The binder covered a loop-rich surface of a histidine triad (HIT) family protein from Actinomycetes, taking in the target's N-terminal stretch and loops farther along its chain. It was an 82-residue minibinder that met this surface with its strands, helices and C-terminal tail.

Target sequence: MRLHCPFCRIVAGREPARVVHRTARTTAFLPLRPATPGHTLVVPNTHVPDFFAVEPALAATLTRAVLEVATAVRAALDPAGMNIVSSAGKAASQSVYHLHTHVVPRWAADRMGAIWPPPEETDDRTQDEIAERIRAATLTAPPTSR

Starting binder: MSLVEEIDEYGDIEKSKVFGIIDENGEFQIYLVLLYELNGKKKVGVFKWDDDKNDFVLVKTYPPEELEKVVKEYAKKSVHPQ

This is the structural model for those sequences.
Amino acid sequence: MRLHCPFCRIVAGREPARVVHRTARTTAFLPLRPATPGHTLVVPNTHVPDFFAVEPALAATLTRAVLEVATAVRAALDPAGMNIVSSAGKAASQSVYHLHTHVVPRWAADRMGAIWPPPEETDDRTQDEIAERIRAATLTAPPTSR
Amino acid sequence: MSLVEEIDEYGDIEKSKVFGIIDENGEFQIYLVLLYELNGKKKVGVFKWDDDKNDFVLVKTYPPEELEKVVKEYAKKSVHPQ
């Protein structure tokens, strides 16, 4: 537990929050300023800074918790769609370095707007080179650890 | 040992808030606001994430009674749900 981490504090009951789901390994709660009605955060109970630091078994547990929470939100609010978002690093606008997955209900006229930029052309050679670099990296990356 | 690490280990923290803010250069910055006690003194500390240090660095302190004012000011500037 890190005392300065606001999500560690919520998990520990040291900070008030609208907790909607809790298991042995995960906690789900509403943010103070939701992007849309029903926006929910799902976090591990242990302090893990981002997606790349999560142990594979915990990642699987988190994914199941996200599905459970998202299903409950969908049943409660009947949104037109949903985004499931995990951001790692400042470039992706991560501000709390305790791993959290956003469950974001969507409606056509909601305040969040489009998440994708206008598409751009790219050429086949560039895409082939990027794909090959990713394939090569998957061959040398540990499949379930590190 | 950074000040935040010192507070985590030897102090106490009553309140902790994080804000993501787009600065004047269009860059995303991370601020941490703590109501903390260290060495018998209670303060509101505003910290900014420093990429080079991979840690929060103290920007300014305030008397503890100003917590709500400081939180409100940073919340107005924030662009991230927390």

No binding measurements lie behind this account; every structure and effect was predicted. Each round made swaps in the template, meaning the best binder up to that point.

## Round 1: K17A and Q29M

For the K17A and Q29M variant, predicted binding deteriorated sharply. Binder K17, on the first strand, had formed a salt bridge with target E15, while Q29 on the second strand had only grazed target K90. Losing the charge pair may have hurt, but the variant could not be placed reliably, and the starting design remained the template.

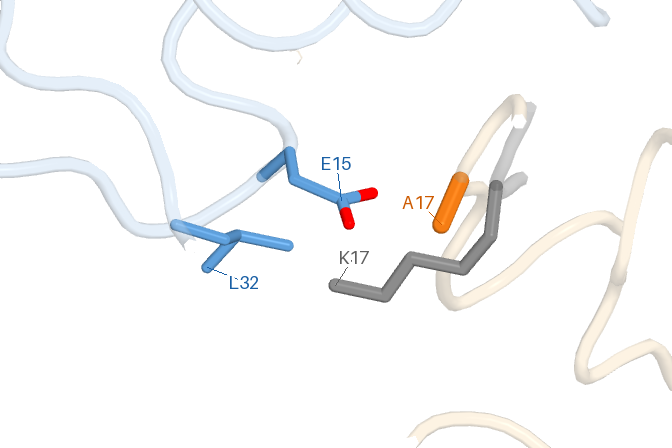
K17A beside target E15 and L32, with the old side chain gray, the new one orange and target residues blue. Here and below, any dashes link polar atoms that lie close in one sampled model; the text follows the consensus of the predictions, so the two can differ.

## Round 2: I13D and G20N

Following I13D and G20N, the binder was predicted to bind far more weakly. On its first strand, I13 had rested against target L3, H4 and R9, and G20 had brushed target S95. No dependable complex emerged. A charge replacing a nonpolar contact and crowding where glycine had been were both plausible causes.

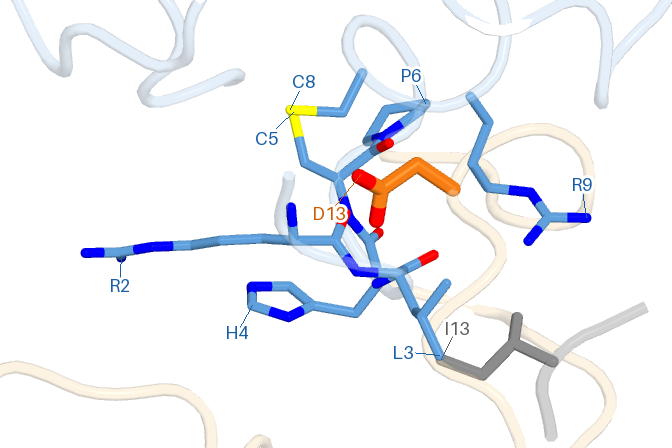
I13D, laid onto the earlier design's pose, near target L3, H4 and R9.

## Round 3: D8Q and I13L

For D8Q with I13L, the computed verdict was a large loss. Binder D8, on the first helix, had hydrogen-bonded to both the backbone and side chain of target H4. Glutamine is longer and neutral, and leucine branches differently from isoleucine, so either might have spoiled the fit around that histidine. The variant's placement was too uncertain to tell.

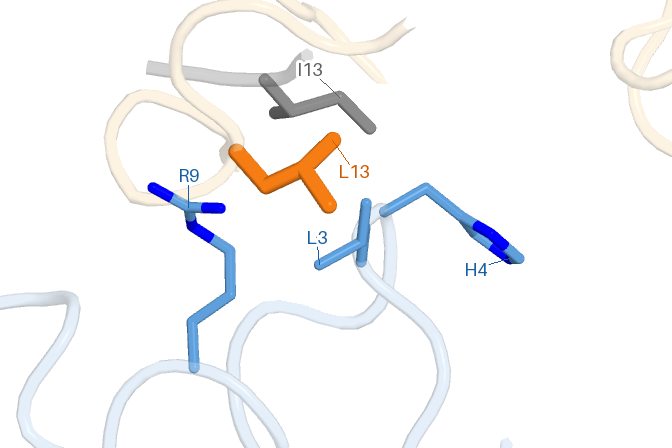
I13L, superposed on the earlier pose, with target L3, H4 and R9.

## Round 4: L34A and P81T

The modelled complex bearing L34A and P81T was much looser than the template's. Binder L34, on the second strand, had leaned on target H4, and P81 in the tail on target H39. Alanine shortens a nonpolar contact and threonine frees a backbone that proline restrains, but without a credible bound structure neither explanation could be checked.

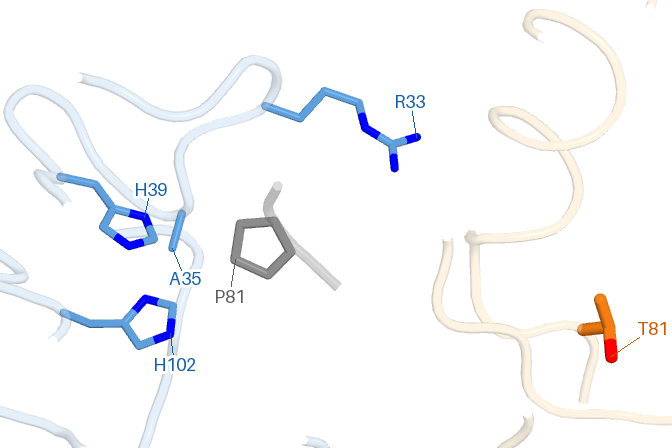
P81T, overlaid on the earlier pose, near target R33, A35 and H39.

## Round 5: V4L and P81Y

For V4L with P81Y, the model expected binding to hold about level. On the binder's first helix, leucine met target H4 as valine had. In the tail, Y81 kept the contact with target H39 and also reached target A35. Both sites apparently had room for more bulk, but the pair was not adopted.

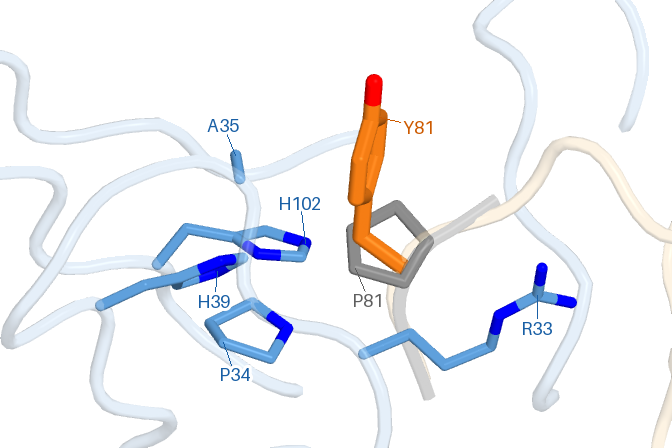
P81Y among target R33, P34, A35 and H39.

## Round 6: I13L and A75D

Predicted binding after I13L and A75D was far worse than the template's. Binder A75, on the second helix, had made a backbone hydrogen bond to target R33. An aspartate might have paired with that arginine, yet no convincing arrangement appeared. This second setback involving I13L cast suspicion on the leucine without isolating it.

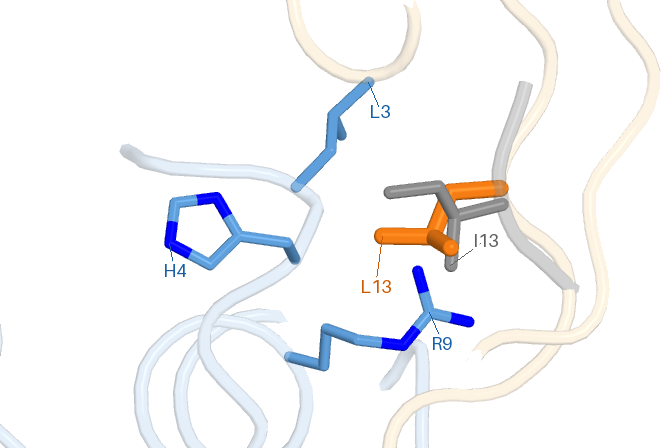
I13L, placed on the earlier pose, against target L3, H4 and R9.

## Round 7: D8N and W49Y

With D8N and W49Y, modelled binding deteriorated. Binder N8 still hydrogen-bonded to the side chain of target H4, but lost aspartate's backbone bond and packing there. On the third strand, Y49 lay against target Y97 as tryptophan had. The reduced hold on the histidine was a likely cause, although the smaller ring could have contributed.

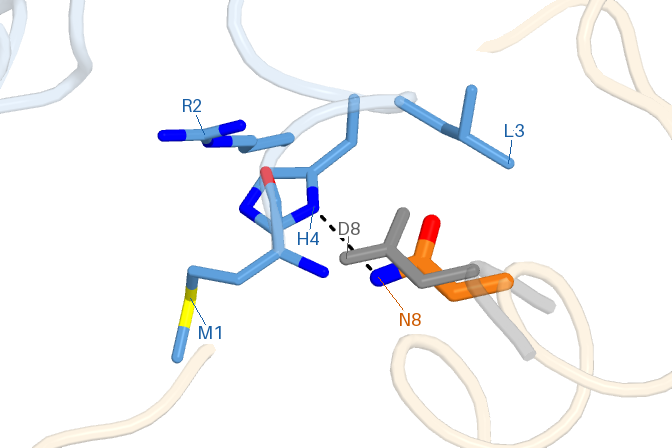
D8N alongside target R2, L3 and H4.

## Round 8: W49I and H80S

Following W49I and H80S, the binder was expected to bind more weakly. Its I49 still touched target Y97. In the tail, S80 gave up histidine's contacts with target S93 and S95, and it and P81 formed backbone bonds to target R33. Binder Q82 lost its bond to target L32, and binder L34 left target H4, suggesting an unfavorable shift in seating.

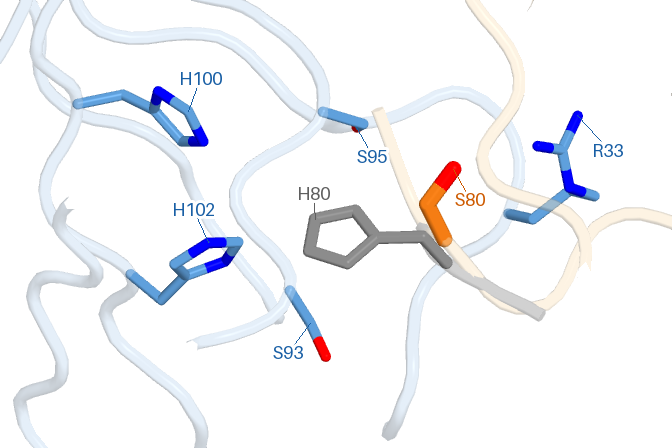
H80S near target R33, S93 and S95.

## Round 9: K17P and H80Q

The predicted verdict on K17P with H80Q was a heavy loss. Proline removed the charge that had paired with target E15, and it lacks the backbone NH that strands usually need. Glutamine replaced the ring that had met target S93 and S95. Either could have mattered, as no trustworthy binding mode was found.

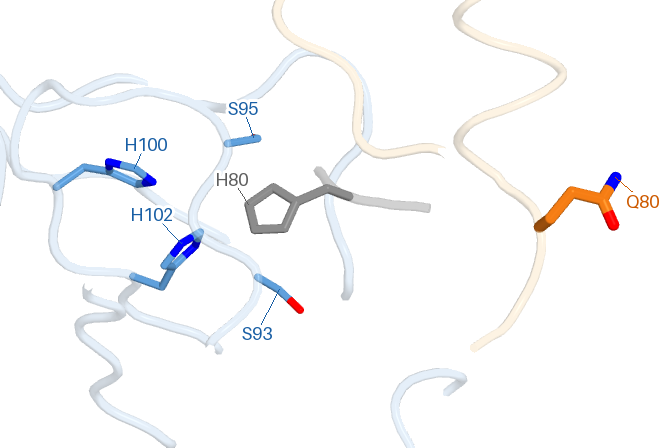
H80Q, laid over the earlier pose, with target S93, S95, H100 and H102.

## Round 10: I30A and Q82I

The complex bearing I30A and Q82I was predicted to be tighter, and this variant became the template. The binder's last residue traded a hydrogen bond to target S95 for nonpolar contact with target F7 and L41, and its backbone bond moved from target L32 to R33. On the second strand, A30 touched only target S95, where isoleucine had also reached K90 and Y97. Binder F56 now met that tyrosine.

Covering hydrophobic surface plausibly helped, though neither swap was tested alone. The salt bridge from binder K17 disappeared, so it seemed dispensable here.

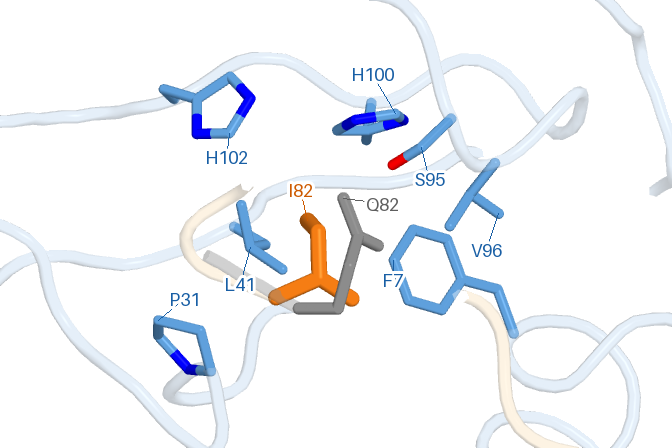
Q82I among target F7, L41, S95 and V96.

## Round 11: S16Y and W49I

For S16Y with W49I, the model expected binding to fall steeply. Binder S16, on the first strand, had hydrogen-bonded to the backbone of target H4, a close approach that probably left no room for tyrosine. W49I also removed an aromatic partner of target Y97. The new contacts could not be assigned reliably.

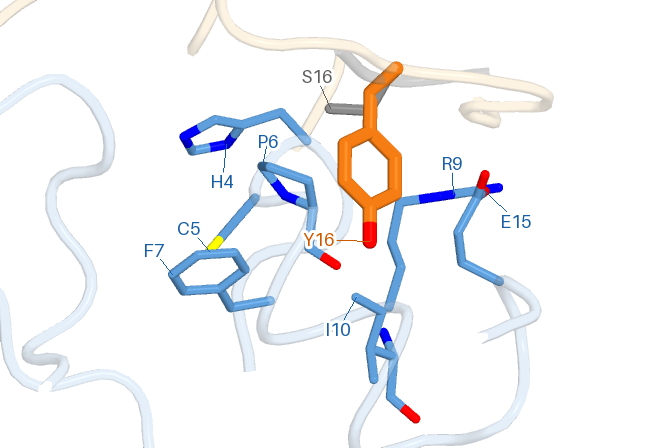
S16Y, superposed on the earlier pose, near target H4, C5, P6 and R9.

## Round 12: G20S and F56L

Computed binding after G20S and F56L was worse than the template's. Binder S20 gained a hydrogen bond to target S95, but binder H80 lost its bonds to target S93 and S95, and binder A75 its bond to target R33. On the fourth strand, L56 left target Y97 and only skimmed target H4. The added hydroxyl may have displaced an existing partner.

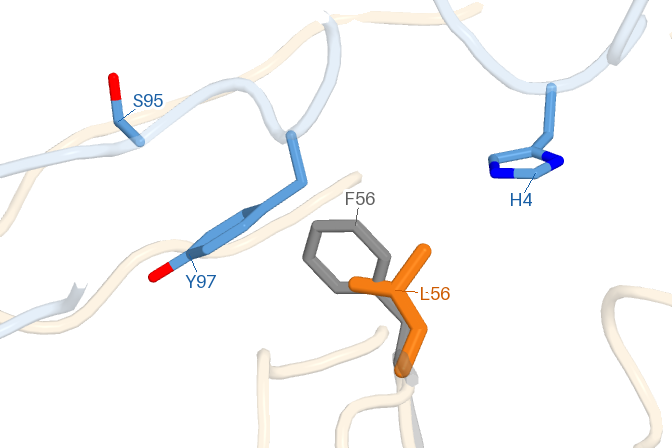
F56L with target H4, S95 and Y97.

## Round 13: I13Y and F56I

For the I13Y and F56I variant, predicted binding deteriorated greatly. Tyrosine kept isoleucine's contacts with target L3, H4 and R9, while binder residue 56 switched from target Y97 to H4. On the first helix, V4 lost its packing against target H4 and D8 its bond to that residue's backbone. The changed shapes may have nudged the helix away.

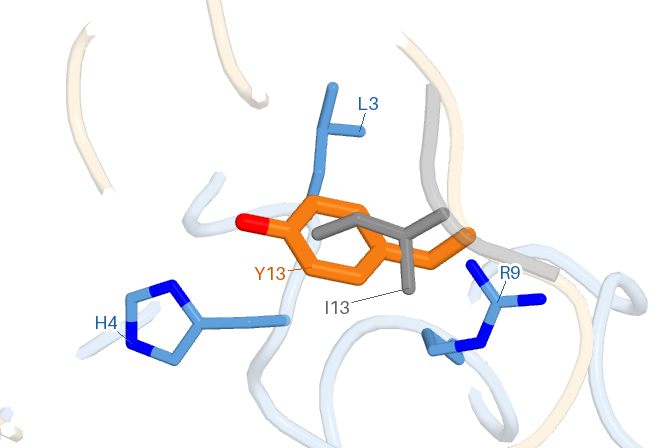
I13Y against target L3, H4 and R9.

## Round 14: I13F and I82F

Following I13F and I82F, the binder was modelled as binding far more weakly. Its I13 had sat against target L3 and H4, and its I82 against target F7 and L41. Both sites stayed hydrophobic, yet no well-defined complex resulted, which hinted that shape mattered at one or both.

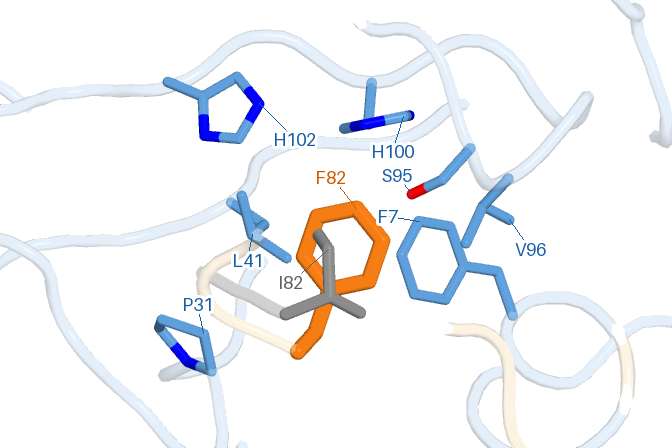
I82F near target F7, L41, V96 and H100.

## Round 15: F19L and I82M

For F19L with I82M, the computed verdict was a loss. Binder residue 19, on the first strand, gave up faint contacts with target R33 and S95. Methionine left target F7 and only grazed target L41, S95, H100 and H102, while neighboring tail contacts also lapsed. Its flexible chain perhaps settled less well than branched isoleucine.

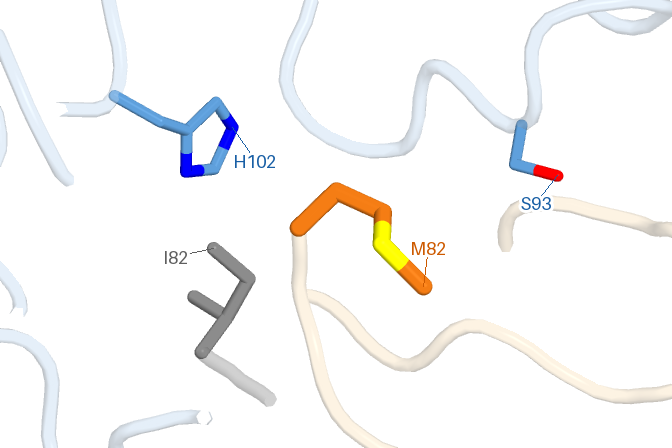
I82M, with the old binder laid onto the new pose, near target S93 and H102.

## Round 16: H80D and I82W

The modelled complex bearing H80D and I82W was tighter than the template's, and both swaps were carried forward. Binder W82 kept the contacts with target F7 and L41, extended to target V96, H100 and H102, and hydrogen-bonded to target S95. An indole offers a broad nonpolar face and an NH donor, which seemed to suit this mixed pocket.

Binder D80 retained a bond to target S95 and gained a backbone bond to target R33, which binder A75 released. The credit belonged to the pair.

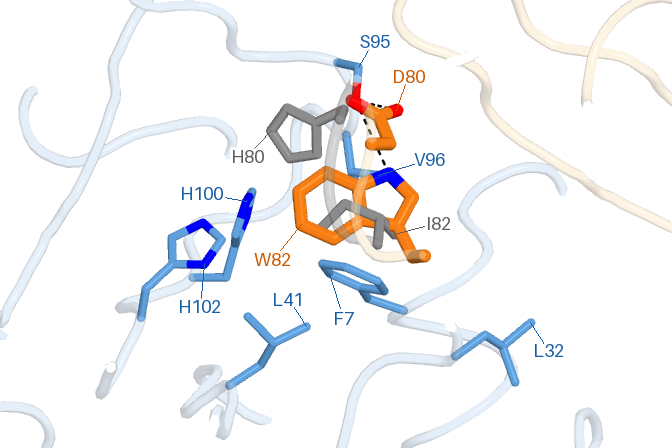
I82W and H80D among target F7, L41, S95, V96, H100 and H102.

## Round 17: S16K and L32Y

For S16K with L32Y, binding was expected to drop sharply. Binder S16 had bonded to the backbone of target H4, and binder L32, on the second strand, had nestled against the same residue. Two larger side chains probably overcrowded this spot, although no reliable structure was available to show it.

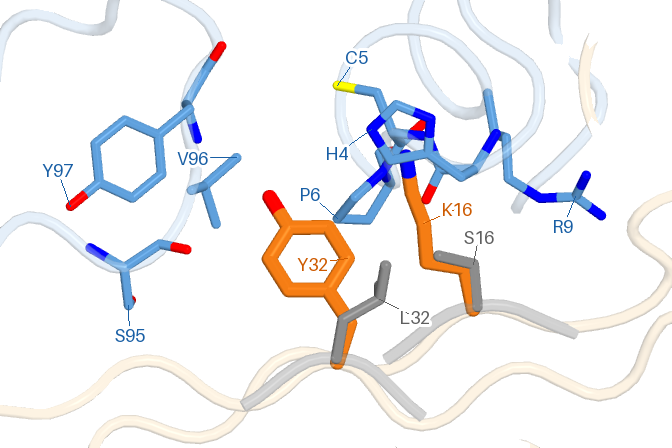
L32Y and S16K, overlaid on the earlier pose, near target H4, P6, R9 and Y97.

## Round 18: Y10K and A30S

Predicted binding after Y10K and A30S was better than the template's, and the variant took its place. Binder S30 stayed against target S95 and added a hydrogen bond to its backbone at little cost in bulk. Position 10, on the first helix, made no lasting target contact before or after. Serine was thus the likelier contributor, though an indirect effect of lysine remained possible.

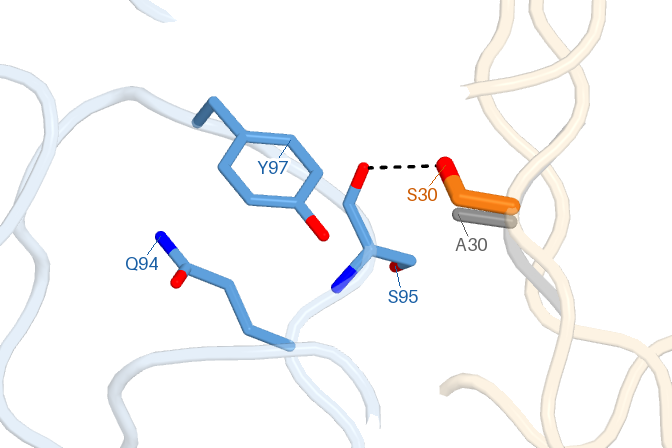
A30S beside target Q94, S95 and Y97.

## Round 19: F19Q and D51T

With F19Q and D51T, predicted binding persisted roughly unchanged. Binder Q19 hydrogen-bonded to target R33, where phenylalanine had only brushed target S95. In a binder loop, T51 lost aspartate's salt bridge to target K90, and binder F28 also left that lysine. Gain and loss may have cancelled, and the template was kept.

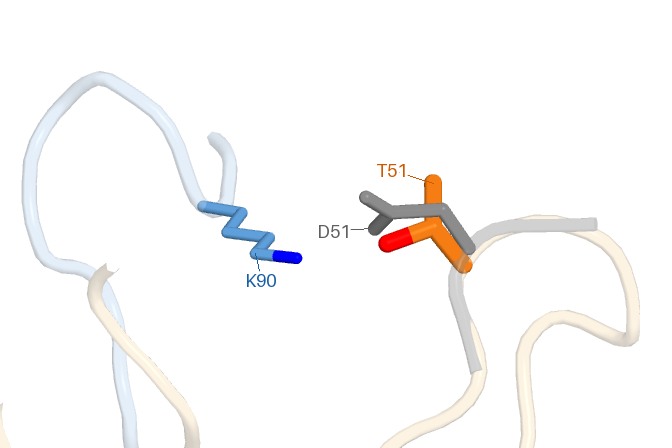
D51T next to target K90.

## The resulting binder

The best design came from round 18 and was predicted to bind far better than the start. It differed by Y10K, I30S, H80D and Q82W, and its interface was modelled with confidence.

Final binder: MSLVEEIDEKGDIEKSKVFGIIDENGEFQSYLVLLYELNGKKKVGVFKWDDDKNDFVLVKTYPPEELEKVVKEYAKKSVDPW

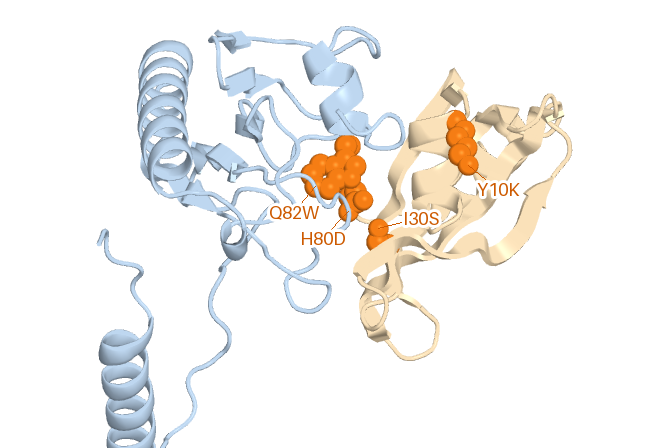
The whole final complex, with the target pale blue, the binder pale orange and side chains changed from the start as orange spheres.

## What the predictions favored

Because swaps came in pairs, preferences at single positions were inferences. Around target H4, the predictions favored a closely fitted cradle: binder D8 and S16 for hydrogen bonds, and aliphatic side chains at binder positions 4, 13, 32 and 34. Every variant that replaced I13 or enlarged S16 fared far worse, and both with an amide at position 8 lost ground.

Along the target loop from K90 to Y97, they favored a small residue at binder position 30, with serine able to bond to the target backbone. Binder V18, F28 and W49 supplied the surrounding packing. The salt bridge from binder D51 appeared exchangeable for a polar contact elsewhere.

In the binder's tail, the preferred combination was D80 bonding to target R33 and S95, P81 lying against the target's P31 to R33 loop, and W82 filling the pocket lined by target F7, L41, V96, H100 and H102. The changes to avoid were reshaping or crowding the cradle around target H4, adding a side chain at binder G20, and replacing binder W49 or F56 with smaller residues.